Nanobody variants against a bacterial nucleotidyltransferase

Target nucleotidyltransferase: MKKYENYVSALNSLRKAPEQDLGNDFIQSGIIDKFGLQFELGWKLFKALLAYEGDPVSASGSPRDVLKTAFQYYDFMDESLWLRMLRDRNDSAHIYDEERARRLVDAIIADYIPEFERANQGLVARYGEALND

Starting nanobody (VHH): EVQVVESGGGLVQPGGSLRLSCAASGFTISSSSIMLGWYRQAPGNQHERVAIIYRNDRIDYPDSVKGRFTISRDNAKNTGYLQMNSLKSEDTAVYYCAAHFTRRRGADYWGQGTQVTVSS

The site on the target comprises helical residues Glu53, Pro56, Thr69, Phe71, Gln72, Tyr73, Gln121, Gly122, Ala125 and Arg126, and loop residues Gly54, Asp55, Tyr74 and Asp75. In the starting binder, framework Arg49 forms a salt bridge with target Asp55, CDR1 Met35 rests against target Gln72 and Tyr73, and CDR2 gathers around target Gln72. Numbering is sequential along each chain and follows no antibody scheme.

The structures and binding effects described here are all computed, so they are plausible estimates rather than measurements. Each round mutates the incumbent, the best binder so far, and is compared with it.

1. R55N and R103H replace two arginines. Arg55 in CDR2 hydrogen-bonds to the backbone of target Phe71 and Gln72 and lies against Gln72, while Arg103 in CDR3 grazes target Asp75. The variant underperforms by a wide margin in silico and is dropped. It cannot be placed reliably on the target. Asparagine may be too short to reach the target backbone, but the two effects are not separated.

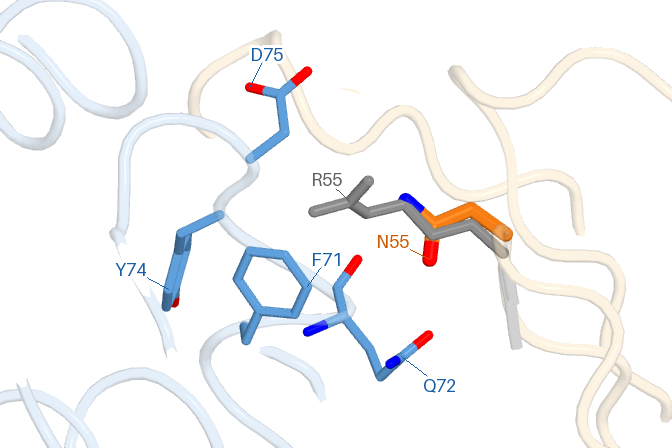
R55N laid onto the incumbent's pose near target Phe71 and Gln72, with the old side chain gray, the new one orange and target residues blue. The close-ups each come from a single predicted structure, whose polar contacts are dashed; the discussion ignores those that don't recur across predictions.

2. R105K changes a CDR3 arginine that only brushes target Ala125 and Arg126. Predicted stability is essentially unchanged, and the incumbent stays. Lys105 makes the same faint contacts, and binder Ala107 now leans on target Arg126. Trading one long cation for another at the rim probably alters little.

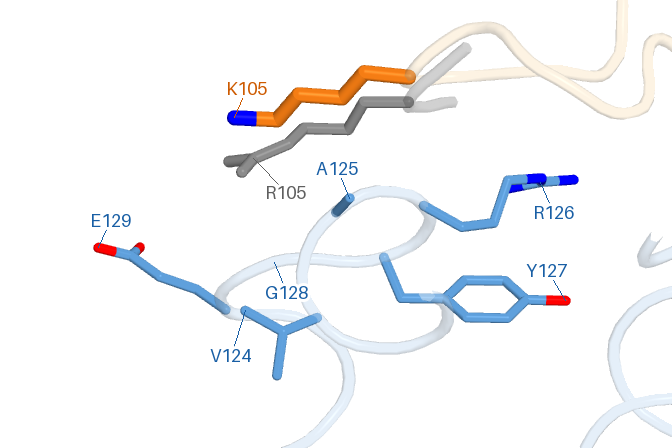
R105K beside the target stretch from Val124 to Glu129.

3. R58S alters a CDR2 residue in slight contact with target Thr69, and T102W a CDR3 residue that sits against target Tyr73. The pair is predicted to destabilize the complex severely and is not kept. No dependable binding geometry emerges. Tryptophan could be too bulky for the threonine's place, although the loss of Arg58 may also matter.

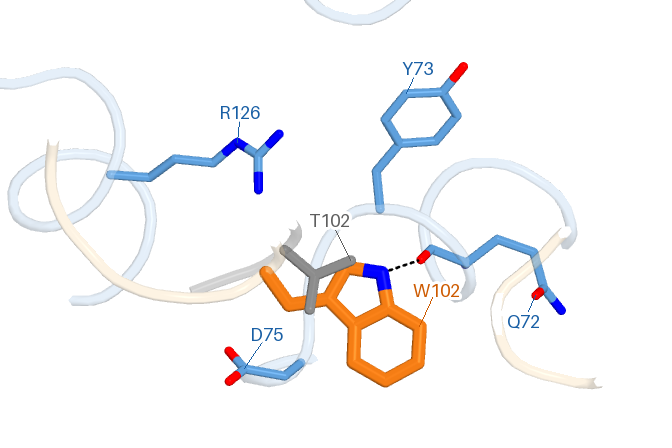
T102W with target Gln72, Tyr73, Asp75 and Arg126.

4. R55G and R103Y change the arginine bonded to the backbone of target Phe71 and Gln72 and the one skimming target Asp75. In silico this variant greatly underperforms, leaving the starting design in place. Its position on the target is uncertain. Glycine has no side chain to donate those hydrogen bonds, a plausible cost that cannot be disentangled from the effect of Tyr103.

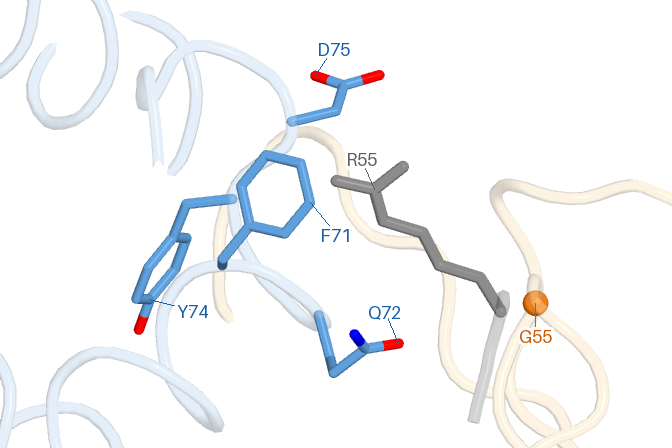
R55G laid onto the incumbent's pose, with target Phe71, Gln72, Tyr74 and Asp75.

5. S33H in CDR1 and H100I in CDR3 replace residues with no consistent target contact. Together they are predicted to stabilize the complex greatly, and the variant becomes the incumbent. Ile100 nestles against target Tyr73, while His33 has no steady partner at this stage. A hydrophobic side chain against the aromatic ring is a likely benefit, but neither mutation is tested alone.

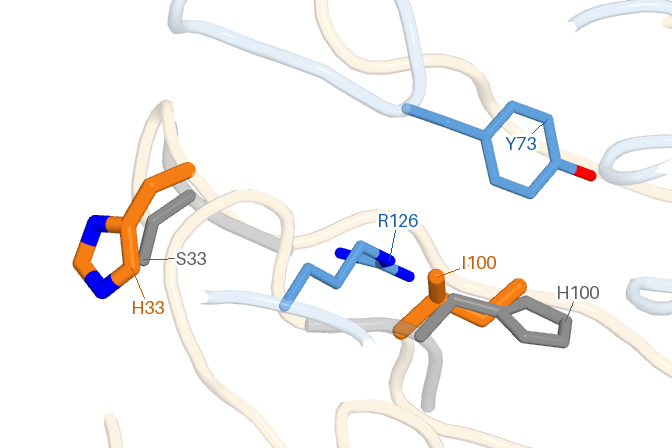
H100I and S33H with target Tyr73 and Arg126.

6. R105G removes the CDR3 side chain at the edge of target Ala125 and Arg126. The variant outperforms the incumbent in silico and replaces it. Gly105 stays in marginal contact with both residues, and binder Arg49 gains a hydrogen bond to target Tyr73. Since lysine made no difference here, the gain may come from removing positive charge near target Arg126 or from freeing the loop's backbone.

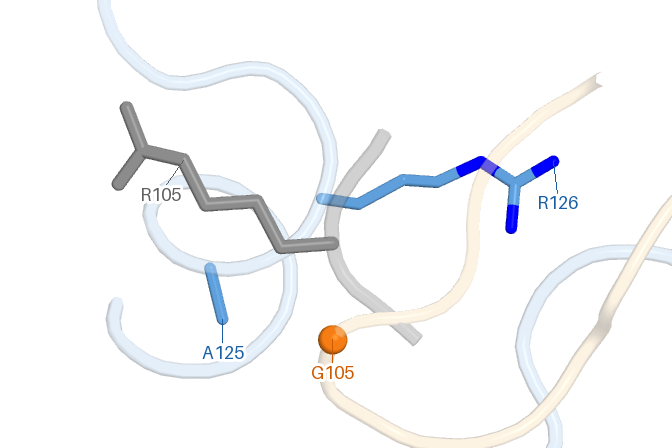
R105G near target Ala125 and Arg126, with the old binder laid onto the new pose.

7. R103L changes a residue whose backbone, in the incumbent, now hydrogen-bonds to target Asp75. A large destabilization is predicted, so Arg103 stays. Leu103 loses the bond and scarcely reaches the aspartate. A hydrophobic side chain may be poorly suited beside this carboxylate, or it may shift the loop.

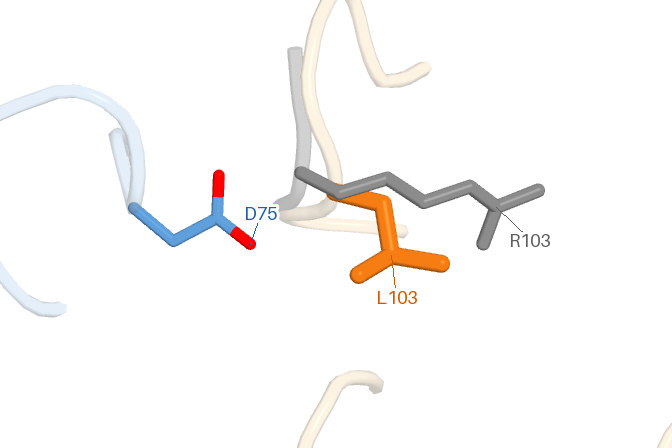
R103L next to target Asp75.

8. T102V and A107E both fall in CDR3. Thr102 lies against target Tyr73 and Asp75 and shares a backbone-to-backbone hydrogen bond with Asp75, while Ala107 just meets target Arg126. The double mutant underperforms heavily in silico and is discarded. Val102 retains only the Tyr73 contact, and Glu107 finds no lasting partner. Binder Arg55 also parts from target Asp75, and binder Asn56 from target Gln72. Valine resembles threonine in shape but lacks its hydroxyl, which may matter beside Asp75, though Glu107 could share the blame.

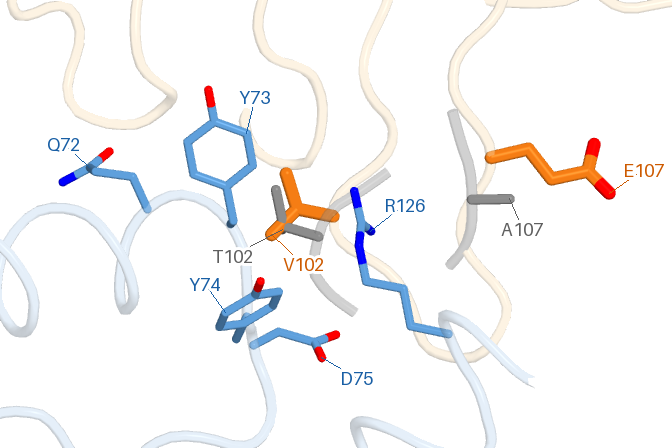
T102V and A107E with target Gln72 through Asp75 and Arg126.

9. R55M and N56I alter neighbours in CDR2. Arg55 bonds to the backbone of target Phe71 and Gln72 and rests on Phe71 and Asp75. Asn56 touches target Gln72 and hydrogen-bonds to it through its own backbone. The mutations are predicted to destabilize the complex sharply, and neither is retained. No trustworthy pose results. Methionine keeps much of arginine's length without its charge or hydrogen-bond donors, which may explain part of the loss.

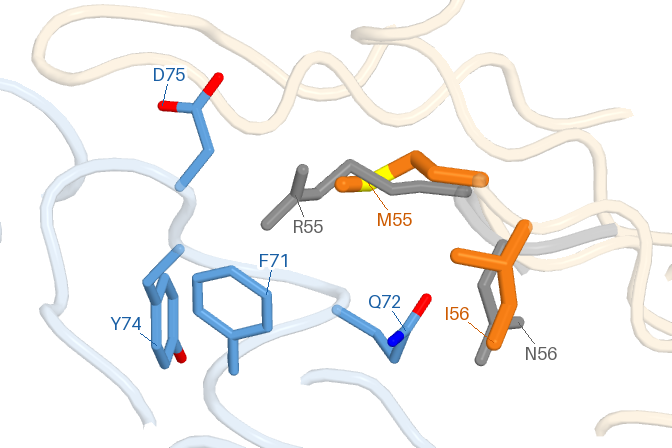
R55M and N56I laid onto the incumbent's pose near target Phe71, Gln72 and Asp75.

10. D108E lengthens a CDR3 aspartate that forms a salt bridge with target Arg126 while lying close to the like-charged target Glu53. The variant falls far short of the incumbent in silico and is set aside. Its placement is unresolved. The charge is conserved, so the exact reach of the carboxylate probably matters between these oppositely charged neighbours.

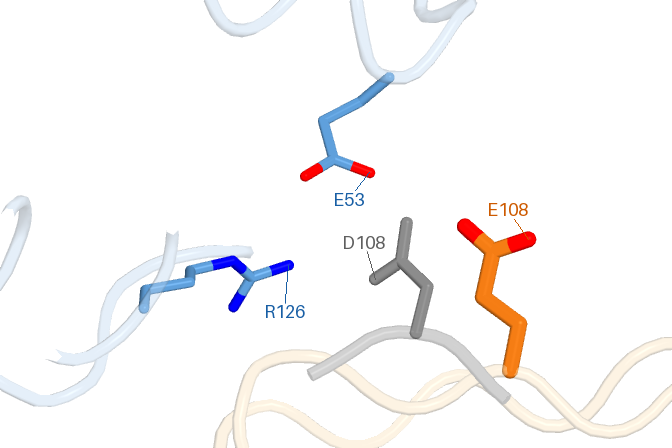
D108E with target Glu53 and Arg126.

11. D108P puts proline in place of the same aspartate, paired with target Arg126 and near target Glu53. The prediction is a much less stable complex, and Asp108 remains. There is no reliable pose to inspect. Proline would remove any repulsion from Glu53, but it cannot form the salt bridge and may distort the backbone.

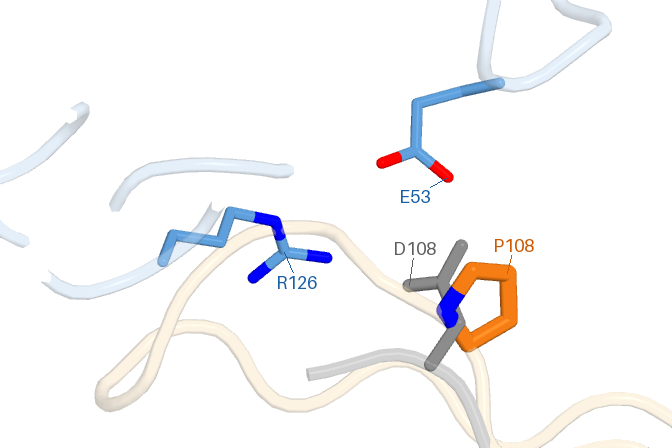
D108P laid onto the incumbent's pose beside target Glu53 and Arg126.

12. R55I and R58Q replace the arginine that bonds to the backbone of target Phe71 and Gln72 and the one that grazes target Thr69. This combination strongly underperforms in silico and is not carried forward. The binder has no well-defined position on the target. Isoleucine cannot supply the polar contacts of Arg55, a likely factor, while the share due to Gln58 is unknown.

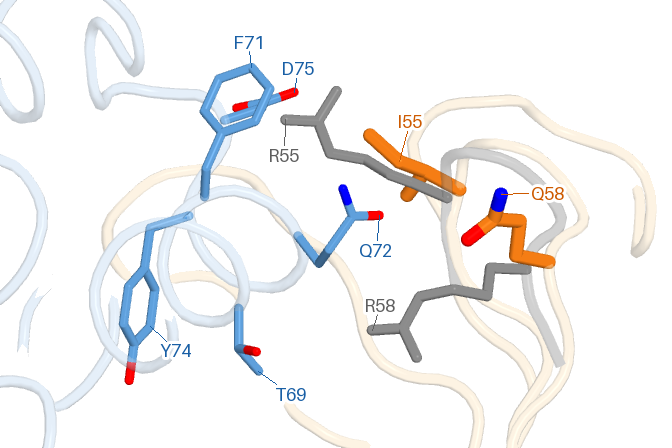
R55I and R58Q laid onto the incumbent's pose, with target Thr69, Phe71, Gln72 and Asp75.

13. F101R and G106A modify CDR3 near target Arg126, which hydrogen-bonds with the Phe101 backbone and lightly touches Gly106. They are predicted to destabilize the complex substantially, and the incumbent stands. Arg101 keeps the backbone bond, but Ala106 has no persistent contact. Binder Arg104 comes to rest on target Ala125, while binder Thr102 loses its backbone bond with target Asp75. The loop seems to rearrange, perhaps through added positive charge near Arg126 or the loss of glycine's flexibility.

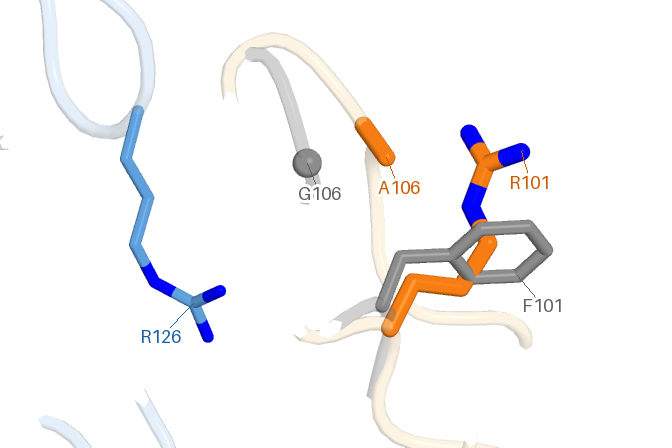
F101R and G106A with target Arg126.

14. Y54Q is combined with D108H. Tyr54 in CDR2 hydrogen-bonds to target Asp55 and lies against target Thr69 and Gln72, and Asp108 pairs with target Arg126. In silico the variant underperforms severely and is rejected. No clear binding mode is found. Losing the aromatic ring, the salt bridge or both could account for this.

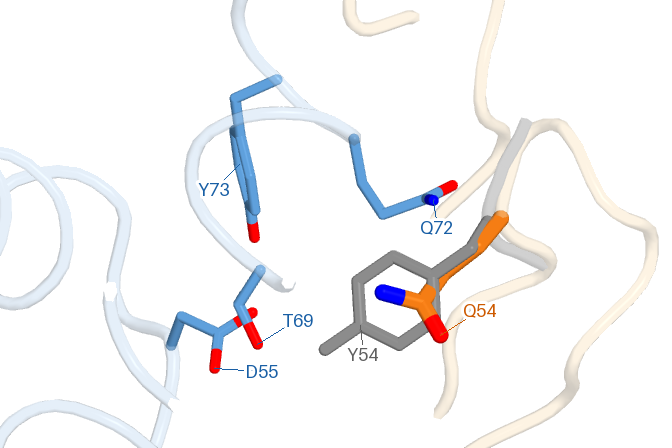
Y54Q laid onto the incumbent's pose among target Asp55, Thr69, Gln72 and Tyr73.

15. D108W substitutes a large aromatic residue for the aspartate that bridges to target Arg126 near target Glu53. It is predicted to destabilize the complex greatly and is not adopted. Trp108 hydrogen-bonds to Glu53, and binder Asn56 and Arg58 gain hydrogen bonds to target Gln72 and Thr69, respectively. However, the salt bridge disappears, binder Arg49 loses its close fit with target Asp55 and its bond to target Tyr73, and binder Arg55 no longer rests on target Phe71. The new bonds apparently do not repay these losses.

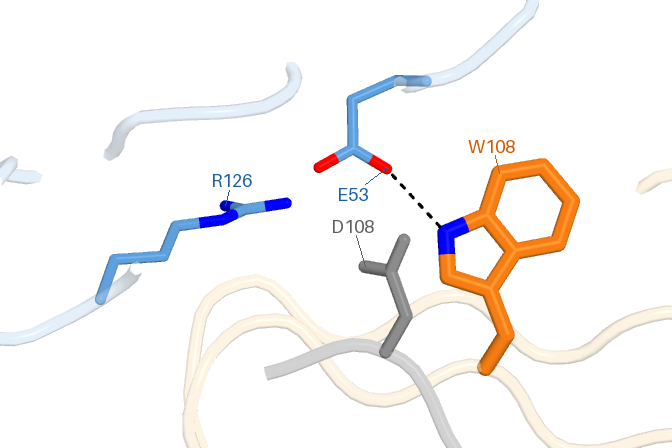
D108W beside target Glu53 and Arg126.

16. R55K and R103S exchange two arginines that both meet target Asp75. Arg55 lies against it and bonds to the backbone of target Phe71 and Gln72, while Arg103 hydrogen-bonds to it through its own backbone. The variant outperforms in silico and becomes the incumbent. Lys55 keeps the bond to the Phe71 backbone, gives up the one to the Gln72 backbone and forms a salt bridge with Asp75. Ser103 only brushes Asp75, but binder Thr102 gains a hydrogen bond to it, and the backbone of binder Gly106 gains one to target Arg126. Lysine probably works because it remains a long, positive hydrogen-bond donor, and small, polar serine may suit position 103 better than leucine. Neither can be credited alone.

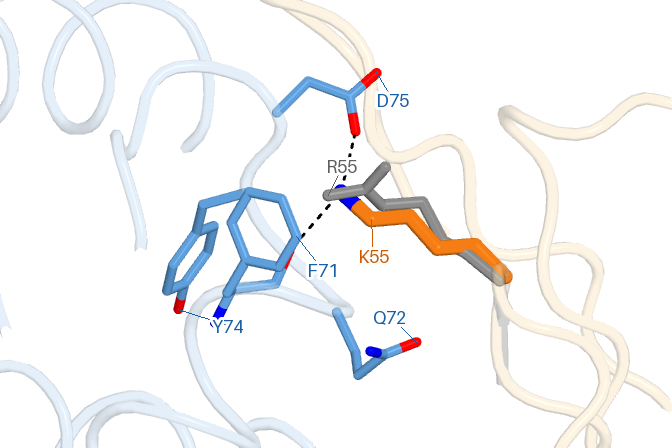
R55K with target Phe71, Gln72, Tyr74 and Asp75.

17. G106Q and D108K change two partners of target Arg126, which bonds to the Gly106 backbone and forms a salt bridge with Asp108. A strongly destabilized complex is predicted, and the incumbent is kept. Lys108 forms a salt bridge with target Glu53 and bonds to its backbone, but Gln106 makes no steady contact and binder Phe101 loses its bond to Arg126. Engaging Glu53 appears to be a poor trade for releasing Arg126, whichever mutation is chiefly responsible.

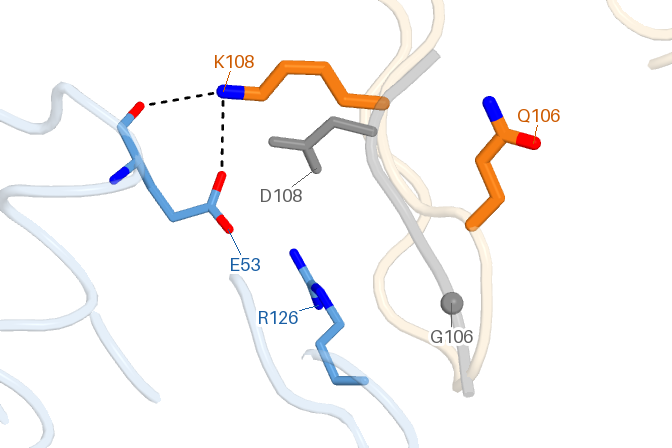
D108K and G106Q with target Glu53 and Arg126.

The best design overall comes from round 16. It carries S33H, R55K, H100I, R103S and R105G, and it far outperforms the starting nanobody in silico, with a confidently modelled interface.

Final nanobody: EVQVVESGGGLVQPGGSLRLSCAASGFTISSSHIMLGWYRQAPGNQHERVAIIYKNDRIDYPDSVKGRFTISRDNAKNTGYLQMNSLKSEDTAVYYCAAIFTSRGGADYWGQGTQVTVSS

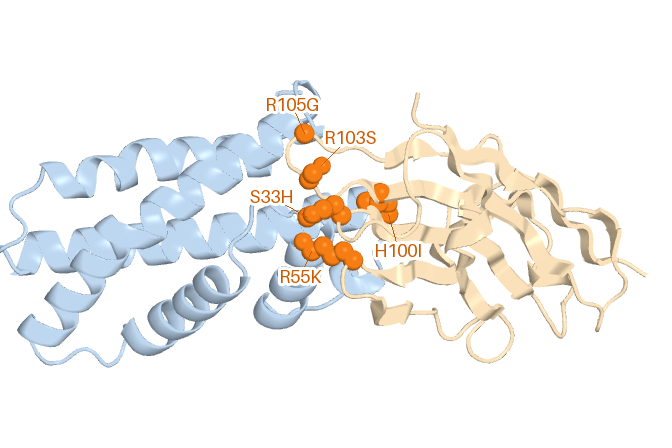
The whole final complex, with the target pale blue, the binder pale orange and the side chains that differ from the start as orange spheres.

The predictions favor a binder that covers the target from Phe71 to Asp75 while holding target Asp55 and Arg126. Target Tyr73 takes nonpolar contact from binder Met35, Ile100 and Thr102, and target Gln72 is surrounded by binder Met35, Tyr54, Lys55 and Asn56. Target Asp55 pairs with the charge of binder Arg49 and a hydrogen bond from binder Tyr54. Target Asp75 appears to prefer polar partners, which in the final model are binder His33, Lys55 and Thr102. Position 55 seems to need a long, positive side chain, although it was only ever changed alongside another residue.

In CDR3, the predictions favor aspartate at 108 for its salt bridge to target Arg126, despite nearby target Glu53. They also favor glycine at 105 and a loop shape that presents the backbones of binder Phe101 and Gly106 to Arg126, with binder Arg104 lying against target Gln121. They argue against replacing Asp108, even with glutamate, and against leucine at 103. On the weaker evidence of paired mutations, they also disfavor uncharged residues at 55, glutamine at 54, valine or tryptophan at 102, arginine at 101 and added side chains at 106.